# Reading a Helical Minibinder Against a Cucumis Oxidoreductase, Mutation by Mutation

The target is an iron-sulfur binding oxidoreductase from Cucumis, possibly a single domain of the full protein.

Target sequence: MSSDFGEHVGEHAGRKYQFRSGGAFRSIDNCAKDRVVVEIATWSLTVVSEKLQVELKLRAVVAAAIALFTKGKLYRFKIQVDAKTNCGSSVQTYDVEVWIPLVGKWEVRSHRLCS

Starting binder sequence: QVISPRKLRRMRRLVRKLDKEDGSFEEVIEEFVEKLPEEDPKDVFFRVMLKLQDIAHRKALRIKSEKRRKEFLENAYGLFDIVAESVDDALARQ

Backbone model:
Amino acid sequence: MSSDFGEHVGEHAGRKYQFRSGGAFRSIDNCAKDRVVVEIATWSLTVVSEKLQVELKLRAVVAAAIALFTKGKLYRFKIQVDAKTNCGSSVQTYDVEVWIPLVGKWEVRSHRLCS
Amino acid sequence: QVISPRKLRRMRRLVRKLDKEDGSFEEVIEEFVEKLPEEDPKDVFFRVMLKLQDIAHRKALRIKSEKRRKEFLENAYGLFDIVAESVDDALARQ
Repeated sequence: MSSDFGEHVGEHAGRKYQFRSGGAFRSIDNCAKDRVVVEIATWSLTVVSEKLQVELKLRAVVAAAIALFTKGKLYRFKIQVDAKTNCGSSVQTYDVEVWIPLVGKWEVRSHRLCS
Repeated sequence: QVISPRKLRRMRRLVRKLDKEDGSFEEVIEEFVEKLPEEDPKDVFFRVMLKLQDIAHRKALRIKSEKRRKEFLENAYGLFDIVAESVDDALARQ
């Protein structure tokens, strides 16, 4: 569980521990074909691509999980990509965490190149 | 009784504030009240919260006044807090 999300924009004071039943991650079955998963993962790659200055093209969402909070949703993705450099393409896998608030801007919380 | 009469009254009060145009929140809250004692509380929470957030998101986008949108969202968050509390209570009784 990430305590940051109980305190995200519009935080309700003194309430973060009451999300115990919420905030647990649940795997998303058949995530590679889930339209919502693919949409958010694709958007997240545009953010990661800009930060890393590398063209990243979605190959597949290998795994996805979602946690529900009262003020939004937290997604975790494992995303296989084609990373394009001046020397050609390589296949990489990223772990990406995305906050989707009920209202407001989507936020890439973290990204990490796996192996 | 899984949901106390006090929590039920609080939920219904907030639903009345939220559902001025239709019964979208009421319909989902009725499902929540009916299903919480019958199913795994974690599954009920997940299903109900997804529906509530979708409704709140769609309705909030249609509210042009920032002041009224904030009031709507505060009421929605209050309702969602009671739902989460009720699920926590149900899990604690096991």

Every structure and every outcome described here is computed by a model; nothing has been measured at the bench.

## Step 1: Q53T and D81T

Gln53 sits on the binder's third helix, where its side chain hydrogen-bonds to the backbone of the target's Phe69 and rests against Gly72 and Leu102. Asp81, on the fourth helix, only grazes the target's Thr70. Both become threonine.

Predicted affinity falls sharply, and the template stays as it was. Thr53 keeps Leu102 but loses the hydrogen bond and Gly72, while Thr81 still just grazes Thr70. Binder Met49 also loses its contact with the target's Leu68. The shorter side chain at 53 probably cannot do all that glutamine did, though the two mutations are not separated.

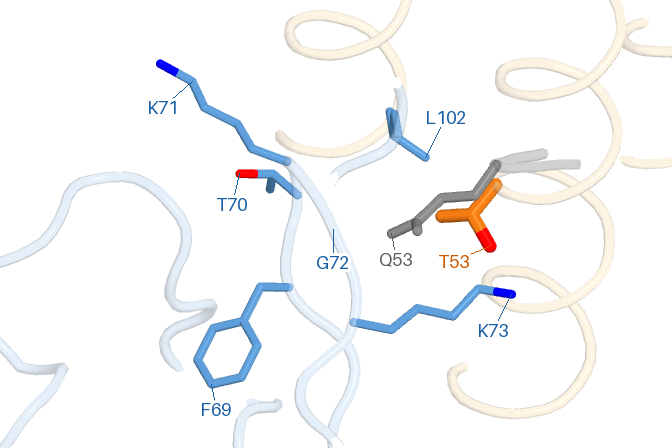
Close-up of Q53T near target residues Phe69, Gly72 and Leu102, with the old side chain in gray, the new one in orange and the target's residues in blue. The close-ups each come from a single predicted structure, whose polar contacts are dashed; only those that persist from model to model count as bonds in the text.

## Step 2: F45K and E85Q

Phe45, on the third helix, lies against the target's Ser21 and Gly22. Glu85, on the fourth, has no lasting contact with the target. Here they become lysine and glutamine.

The double mutant underperforms the template in silico, so the template is kept. Lys45 now only brushes Ser21, and Gln85 makes slight contact with the target's Arg20. Binder Tyr77 gains Thr70, but Met49 loses Leu68 and Gln53 loses Gly72. A plausible reason is that a charged, flexible lysine covers this surface less well than an aromatic ring.

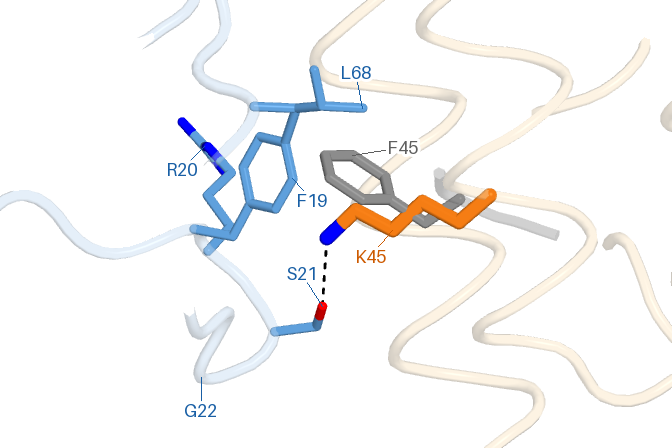
Close-up of F45K with target residues Ser21, Gly22 and Leu68.

## Step 3: Q53N and E85A

Gln53 is changed again, this time to asparagine, which has the same amide group on a shorter side chain. Glu85, still without a steady target contact, becomes alanine.

The modelled interface deteriorates badly, and the template does not change. Asn53 keeps the hydrogen bond to the backbone of Phe69 and the contact with Leu102, but no longer reaches Gly72. Ala85 touches nothing consistently. Lost length at 53 may matter even when the amide is preserved, although the contacts alone hardly explain so large a drop.

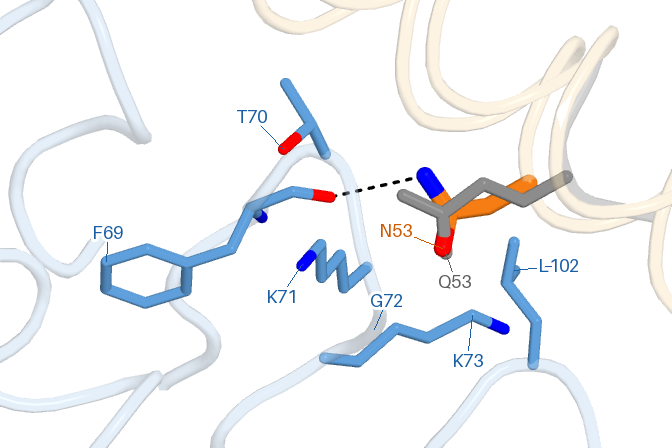
Close-up of Q53N with target residues Phe69, Gly72 and Leu102.

## Step 4: L50Q and L73M

Leu50, on the third helix, meets the target's Leu68. Leu73, on the fourth, touches Leu102 and Val103. The mutations put glutamine at 50 and methionine at 73.

Predicted affinity is essentially unchanged, and the template is retained. Both new side chains keep the contacts of the old ones. Around them, binder residues Ala56, His57 and Tyr77 lose their contacts with Leu102, including His57's hydrogen bond to its backbone. Those losses do not show up in the outcome, and the contacts do not say why.

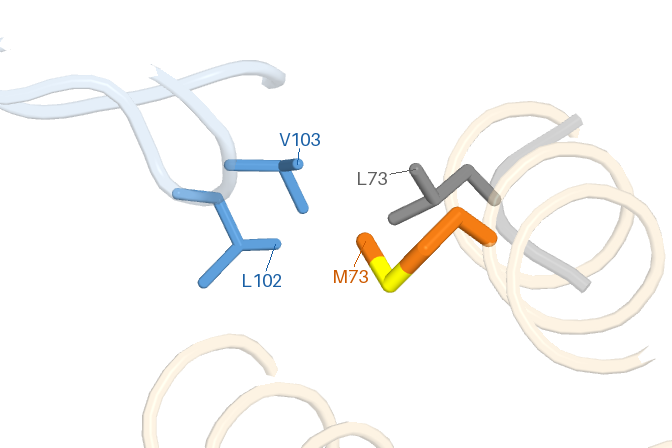
Close-up of L73M with target residues Leu102 and Val103.

## Step 5: R10F and L73A

Arg10 lies on the first helix, without a steady target contact. Leu73 still touches Leu102 and Val103. They become phenylalanine and alanine.

The variant performs about as well as the template in silico, and the template carries on. Phe10 finds no lasting contact, and the smaller Ala73 keeps Val103 but not Leu102. Gln53 also loses Leu102, and His57 its hydrogen bond there. Position 73 seems able to lose bulk without much predicted cost, unless R10F offsets it.

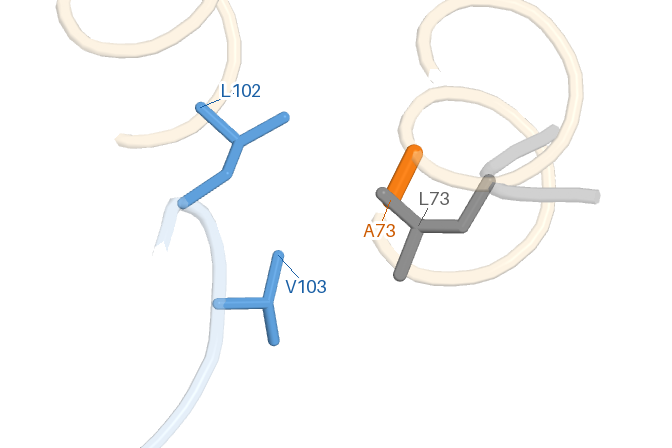
Close-up of L73A with target residues Leu102 and Val103.

## Step 6: F46D and L73E

Phe46, on the third helix, lies across the target's Arg26, Ile66 and Leu68. Leu73 keeps its place beside Leu102 and Val103. Both positions now receive acids.

Predicted affinity drops steeply, and the template stands. The model gives no trustworthy placement for this variant, so its contacts cannot be read. Putting charge where hydrophobic side chains met Ile66, Leu68, Leu102 and Val103 is a likely cause, but the share of each mutation is unknown.

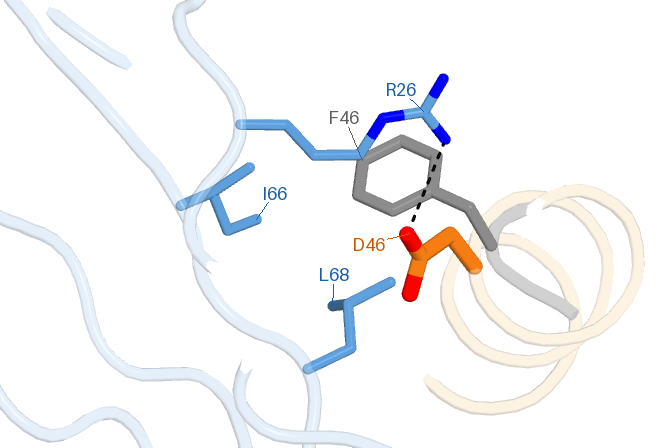
Close-up of F46D with target residues Arg26, Ile66 and Leu68.

## Step 7: F46L and F80E

Phe46 becomes leucine, still hydrophobic but smaller and without a ring. Phe80, on the fourth helix, rests on the target's Thr70 and becomes glutamate.

This pair is far weaker than the template by prediction, and is not carried forward. Again the modelled complex is too uncertain for its contacts to be described. Leucine may fill the space by Arg26, Ile66 and Leu68 less fully than phenylalanine, but the new charge at 80 could equally be responsible.

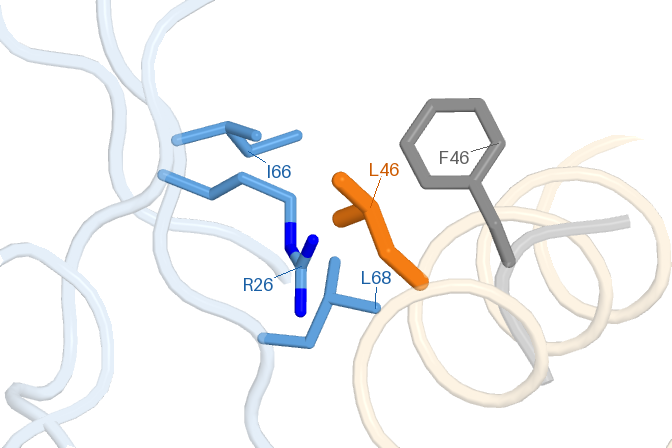
Close-up of F46L with target residues Arg26, Ile66 and Leu68.

## Step 8: F46W and M49A

Tryptophan replaces Phe46, keeping an aromatic side chain but enlarging it. Met49, one turn along the third helix and in contact with the target's Leu68, becomes alanine.

The modelled interface is much poorer, and the template remains. Trp46 still touches Arg26, Ile66 and Leu68. Ala49 loses Leu68 and meets Phe19 instead, while Tyr77 gains Thr70 and Gln53 loses Gly72. The smaller side chain at 49 may leave Leu68 less well covered, though tryptophan's extra bulk could also contribute.

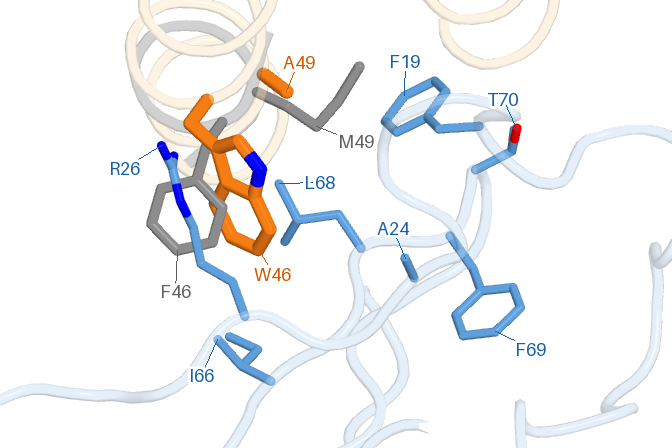
Close-up of F46W and M49A with target residues Phe19, Arg26, Ile66 and Leu68.

## Step 9: F45K and E85N

F45K returns, again replacing the ring over Ser21 and Gly22. Its partner this time is asparagine at 85, where glutamate has no settled contact.

Predicted affinity is lower than the template's, and the template holds. The binder shifts on the target, and neither new side chain makes a steady contact. Tyr77 picks up Thr70, while Met49 loses Leu68 and Gln53 loses Gly72. As before, losing the aromatic group at 45 is a reasonable explanation.

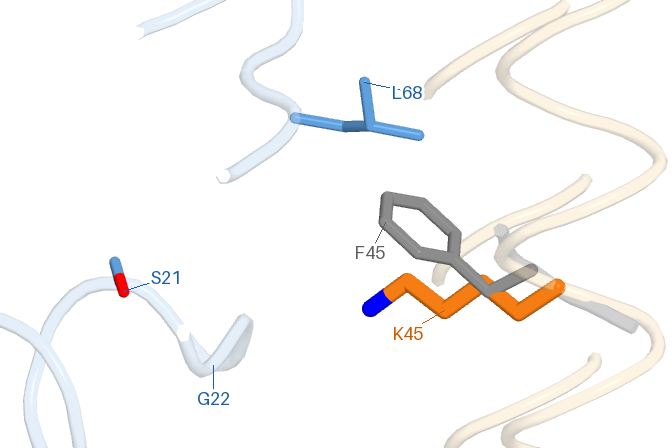
Close-up of F45K with target residues Ser21, Gly22 and Leu68.

## Step 10: F46V and M49I

Two neighbours on the third helix change together: Phe46, over Arg26, Ile66 and Leu68, becomes valine, and Met49, against Leu68, becomes isoleucine. Both replacements are hydrophobic and branched.

The pair underperforms by a wide margin in silico, leaving the template in place. No reliable arrangement emerges from the model, so the new contacts are unknown. Valine is much smaller than phenylalanine, which suggests that hydrophobic character without enough size is insufficient here.

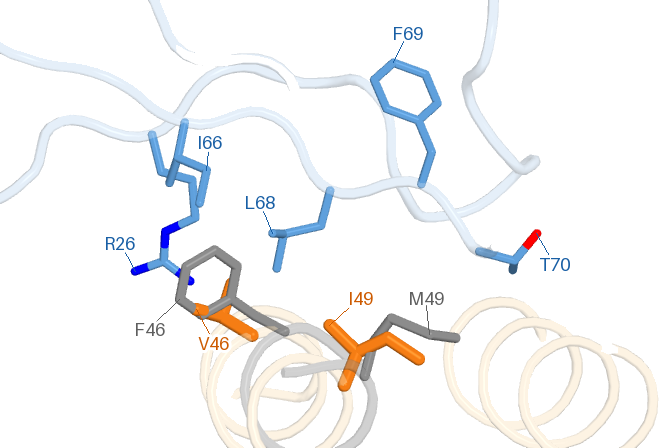
Close-up of F46V and M49I with target residues Arg26, Ile66 and Leu68.

## Step 11: K42I and V87T

Lys42, on the third helix, lies at the margin of the interface, just grazing the target's Arg26. Val87, on the fourth, has no steady contact. They become isoleucine and threonine.

Predicted affinity rises, and this double mutant becomes the new template. Ile42 still only grazes Arg26, but Thr87 now touches Phe19, and Tyr77 gains Thr70. Removing a positive charge near Arg26 may help by easing repulsion, though the benefit cannot be assigned to either mutation alone.

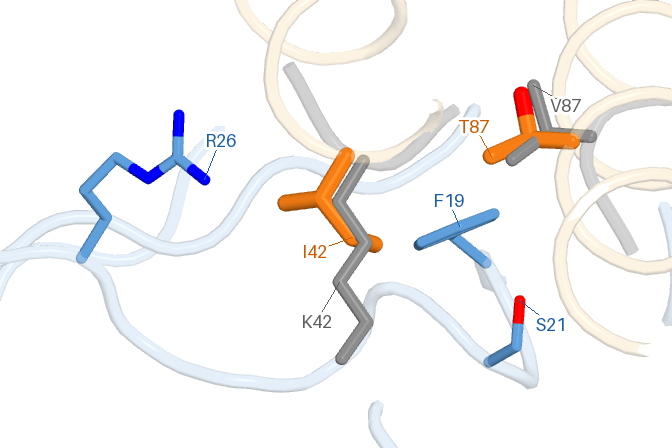
Close-up of K42I and V87T with target residues Phe19, Ser21 and Arg26.

## Step 12: F80S and D81S

In the new template, Phe80 rests on the target's Thr70 and its neighbour Asp81 hydrogen-bonds to the same residue. Both become serine.

The modelled interface deteriorates, and the step 11 template is kept. Ser80 still touches Thr70, but Ser81 has only a glancing contact in place of the hydrogen bond. Elsewhere, Phe45 loses Leu68, Gln53 loses Lys73 and Ala56 loses Leu102. The smaller, ringless side chain at 80 and the missing acid at 81 are both possible contributors.

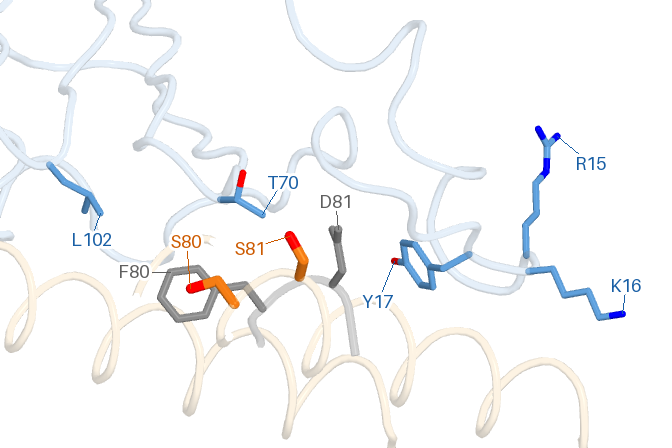
Close-up of F80S and D81S, with target residues including Thr70 and Leu102.

## Step 13: F46L and L50I

F46L appears again, now beside a change of Leu50 to isoleucine. Phe46 covers Arg26, Ile66 and Leu68, and Leu50 also touches Leu68.

Predicted affinity falls heavily, and the template is unchanged. The placement is too uncertain to interpret. Since isoleucine closely matches leucine in size and polarity, the loss of the ring at 46 is the likelier problem, but this remains an inference.

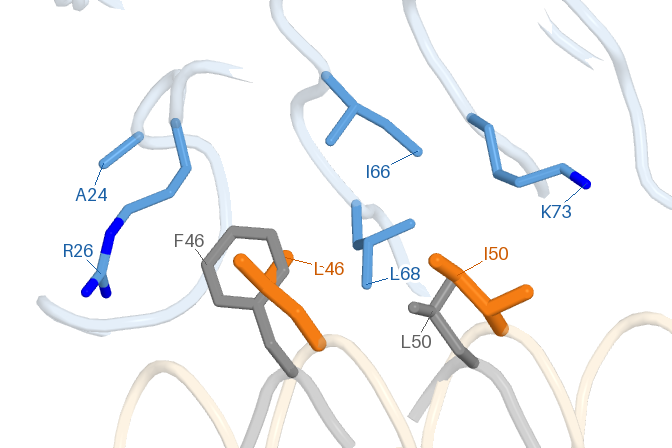
Close-up of F46L and L50I with target residues Arg26, Ile66, Leu68 and Lys73.

## Step 14: D43H and D88Y

Asp43, on the third helix, forms a salt bridge with the target's Arg26. Asp88, on the fourth, hydrogen-bonds to Ser21, both to its backbone and to its side chain. The mutations are to histidine and tyrosine.

The variant is far inferior to the template by prediction, and is set aside. Its contacts cannot be read with confidence. Both replacements remove a negative charge, and losing the partner of Arg26 is a probable part of the cost.

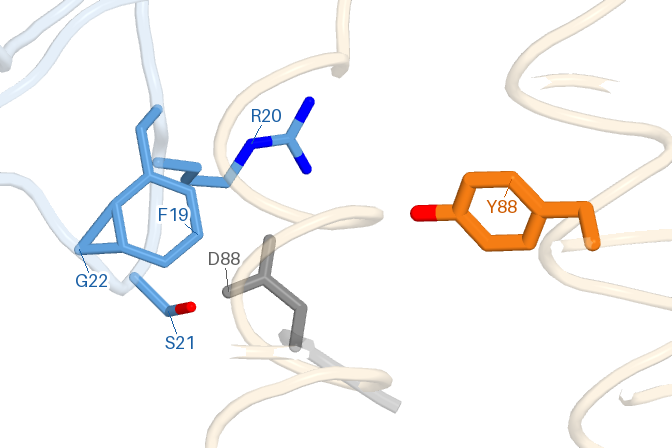
Close-up of D88Y laid onto the earlier design's pose, with target residues Phe19, Arg20, Ser21 and Gly22.

## Step 15: Q53F and L73F

In this template Gln53 hydrogen-bonds to the backbones of Phe69 and Gly72 and also touches Gly72, Lys73 and Leu102. Leu73 meets Leu102 and Val103. Both become phenylalanine.

Predicted affinity is lower, so the template persists. Phe53 touches Thr70, Gly72, Lys73 and Leu102, and Phe73 keeps its predecessor's contacts. However, the hydrogen bonds from 53 are gone, as is His57's to Leu102. Tyr77 loses Thr70 and Ala84 loses Phe19. Broader contact at 53 apparently does not make up for lost polar bonding.

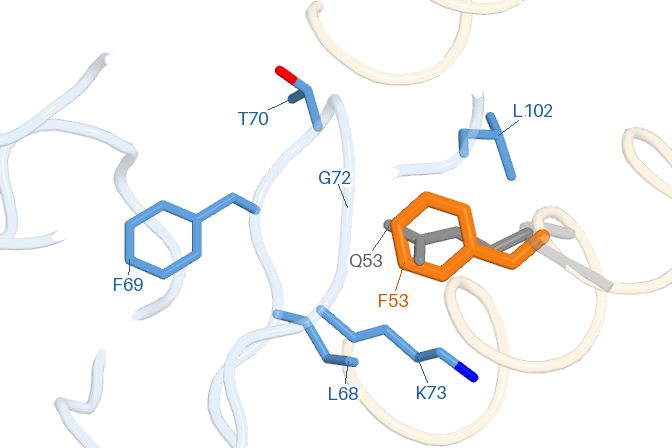
Close-up of Q53F with target residues Phe69, Gly72, Lys73 and Leu102.

## Step 16: H57T and G78A

His57, on the third helix, hydrogen-bonds to the backbone of the target's Leu102. Gly78, on the fourth, makes no steady contact. They become threonine and alanine.

The double mutant outperforms the template in silico and replaces it. Thr57 keeps the hydrogen bond and also rests against Leu102, while Ala78 stays out of contact. Gln53 exchanges its contact with Lys73 for a hydrogen bond to it, and Ala56 loses Leu102. Threonine's mix of polar and nonpolar groups suits both roles at 57, but G78A may also contribute.

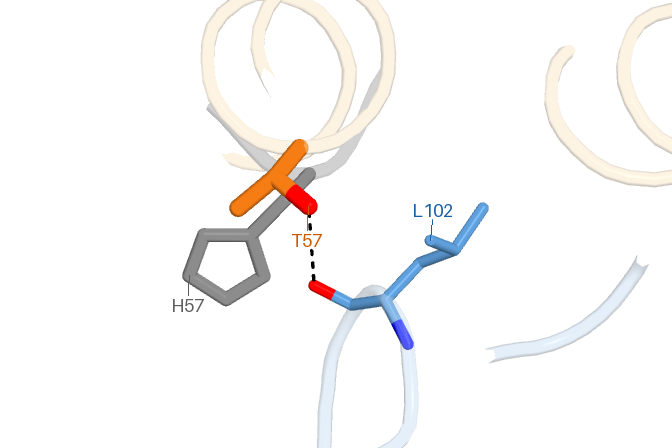
Close-up of H57T with target residue Leu102.

## Step 17: I42V and Y77E

Ile42 now touches the target's Phe19, and Tyr77, on the fourth helix, lies against Thr70, Lys71 and Leu102. They become valine and glutamate.

Predicted affinity barely moves, and the step 16 template continues. Val42 keeps Phe19. Glu77 keeps Thr70 and Lys71 and adds a salt bridge to Lys71, but gives up Leu102. Binder Asp88 gains contacts at Tyr17 and Gln18, while Gln53 loses its hydrogen bond to Lys73. The new charge pairing may offset the lost aromatic surface.

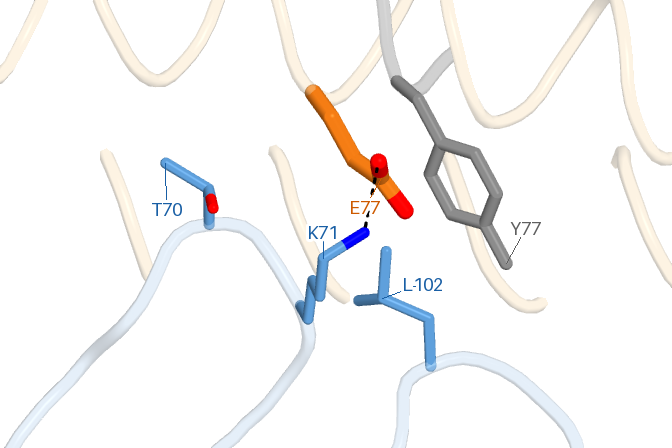
Close-up of Y77E with target residues Thr70, Lys71 and Leu102.

## Step 18: E66P and A84I

Glu66, near the start of the fourth helix, has no steady target contact. Ala84, further along, just reaches Phe19. They become proline and isoleucine.

The modelled interface improves, and this version becomes the template. Pro66 remains out of contact. Ile84 now touches Gly22, and its backbone hydrogen-bonds to Ser21. Ile42, Phe45 and Thr87 all gain Ser21, although Phe45 and Thr87 leave Phe19 and Gln53 loses its hydrogen bond to Lys73. The larger hydrophobic side chain at 84 probably helps, but E66P is not ruled out as a contributor.

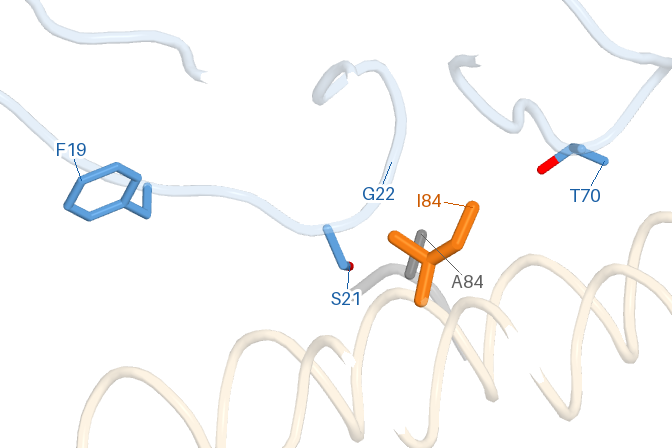
Close-up of A84I with target residues Phe19, Ser21 and Gly22.

## Step 19: I42K and T57Q

Ile42 rests on the target's Ser21, and Thr57 both touches Leu102 and hydrogen-bonds to its backbone. The mutations introduce lysine and glutamine.

Predicted affinity declines, and the step 18 template is kept. Lys42 only skims Arg26, and Gln57 keeps the hydrogen bond but not the other contact with Leu102. Leu50 loses Lys73, Leu61 loses Val103 and Leu91 loses Arg20. Returning a positive charge to the neighbourhood of Arg26 is one likely drawback.

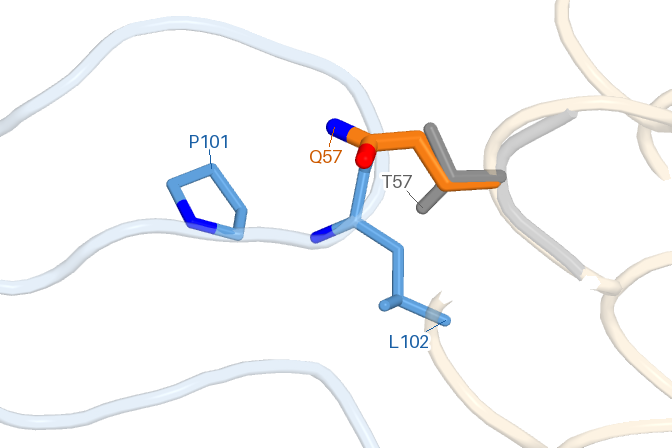
Close-up of T57Q, with the old binder laid onto the new pose, and target residues Pro101 and Leu102.

## The final design

The step 18 template is the overall best, with a predicted affinity far above that of the starting binder. It carries K42I, H57T, E66P, G78A, A84I and V87T.

Final binder sequence: QVISPRKLRRMRRLVRKLDKEDGSFEEVIEEFVEKLPEEDPIDVFFRVMLKLQDIATRKALRIKSPKRRKEFLENAYALFDIVIESTDDALARQ

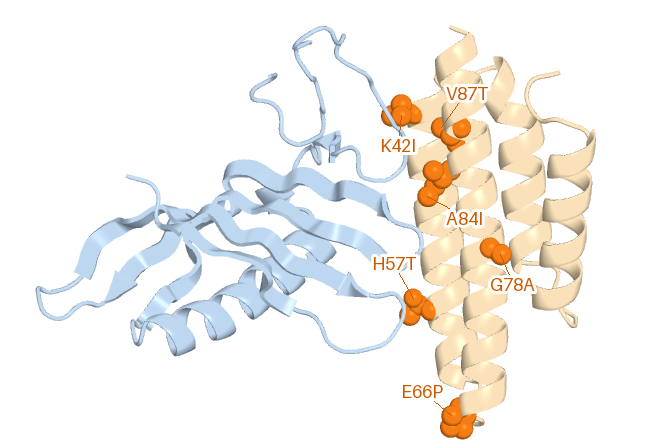
The whole final complex, with the target in pale blue, the binder in pale orange and the side chains that differ from the start shown as orange spheres.

## What this target wants from a binder

The predictions favor a large aromatic side chain at binder position 46, facing the target's Arg26, Ile66 and Leu68. Phenylalanine is the best choice seen; aspartate, leucine, valine and tryptophan all appear in much weaker variants, though always with a second mutation. Nearby, Phe45 is favored over lysine, and Met49 and Leu50 supply further hydrophobic contact with Leu68. Position 50 may tolerate glutamine.

Gln53 deserves protection. Threonine, asparagine and phenylalanine all accompany losses, which favors a side chain with both glutamine's length and its polar group. At 57, threonine combines a hydrogen bond with contact at Leu102.

Acids suit Asp43, opposite Arg26, and Asp88, beside Ser21, but they were only tested together. Phe80 and Asp81 likewise appear worth keeping as a pair at Thr70. Position 77 accepts tyrosine or glutamate near Lys71, and 73 seems to tolerate methionine or alanine.

Around Ser21 and Gly22, the predictions favor isoleucine at 84, threonine at 87, and isoleucine or valine at 42. The main things to avoid are positive charge near Arg26, acids within the hydrophobic patch, and trading Gln53's hydrogen bonds for bulk. Because mutations came in pairs, these remain modelled tendencies rather than isolated effects.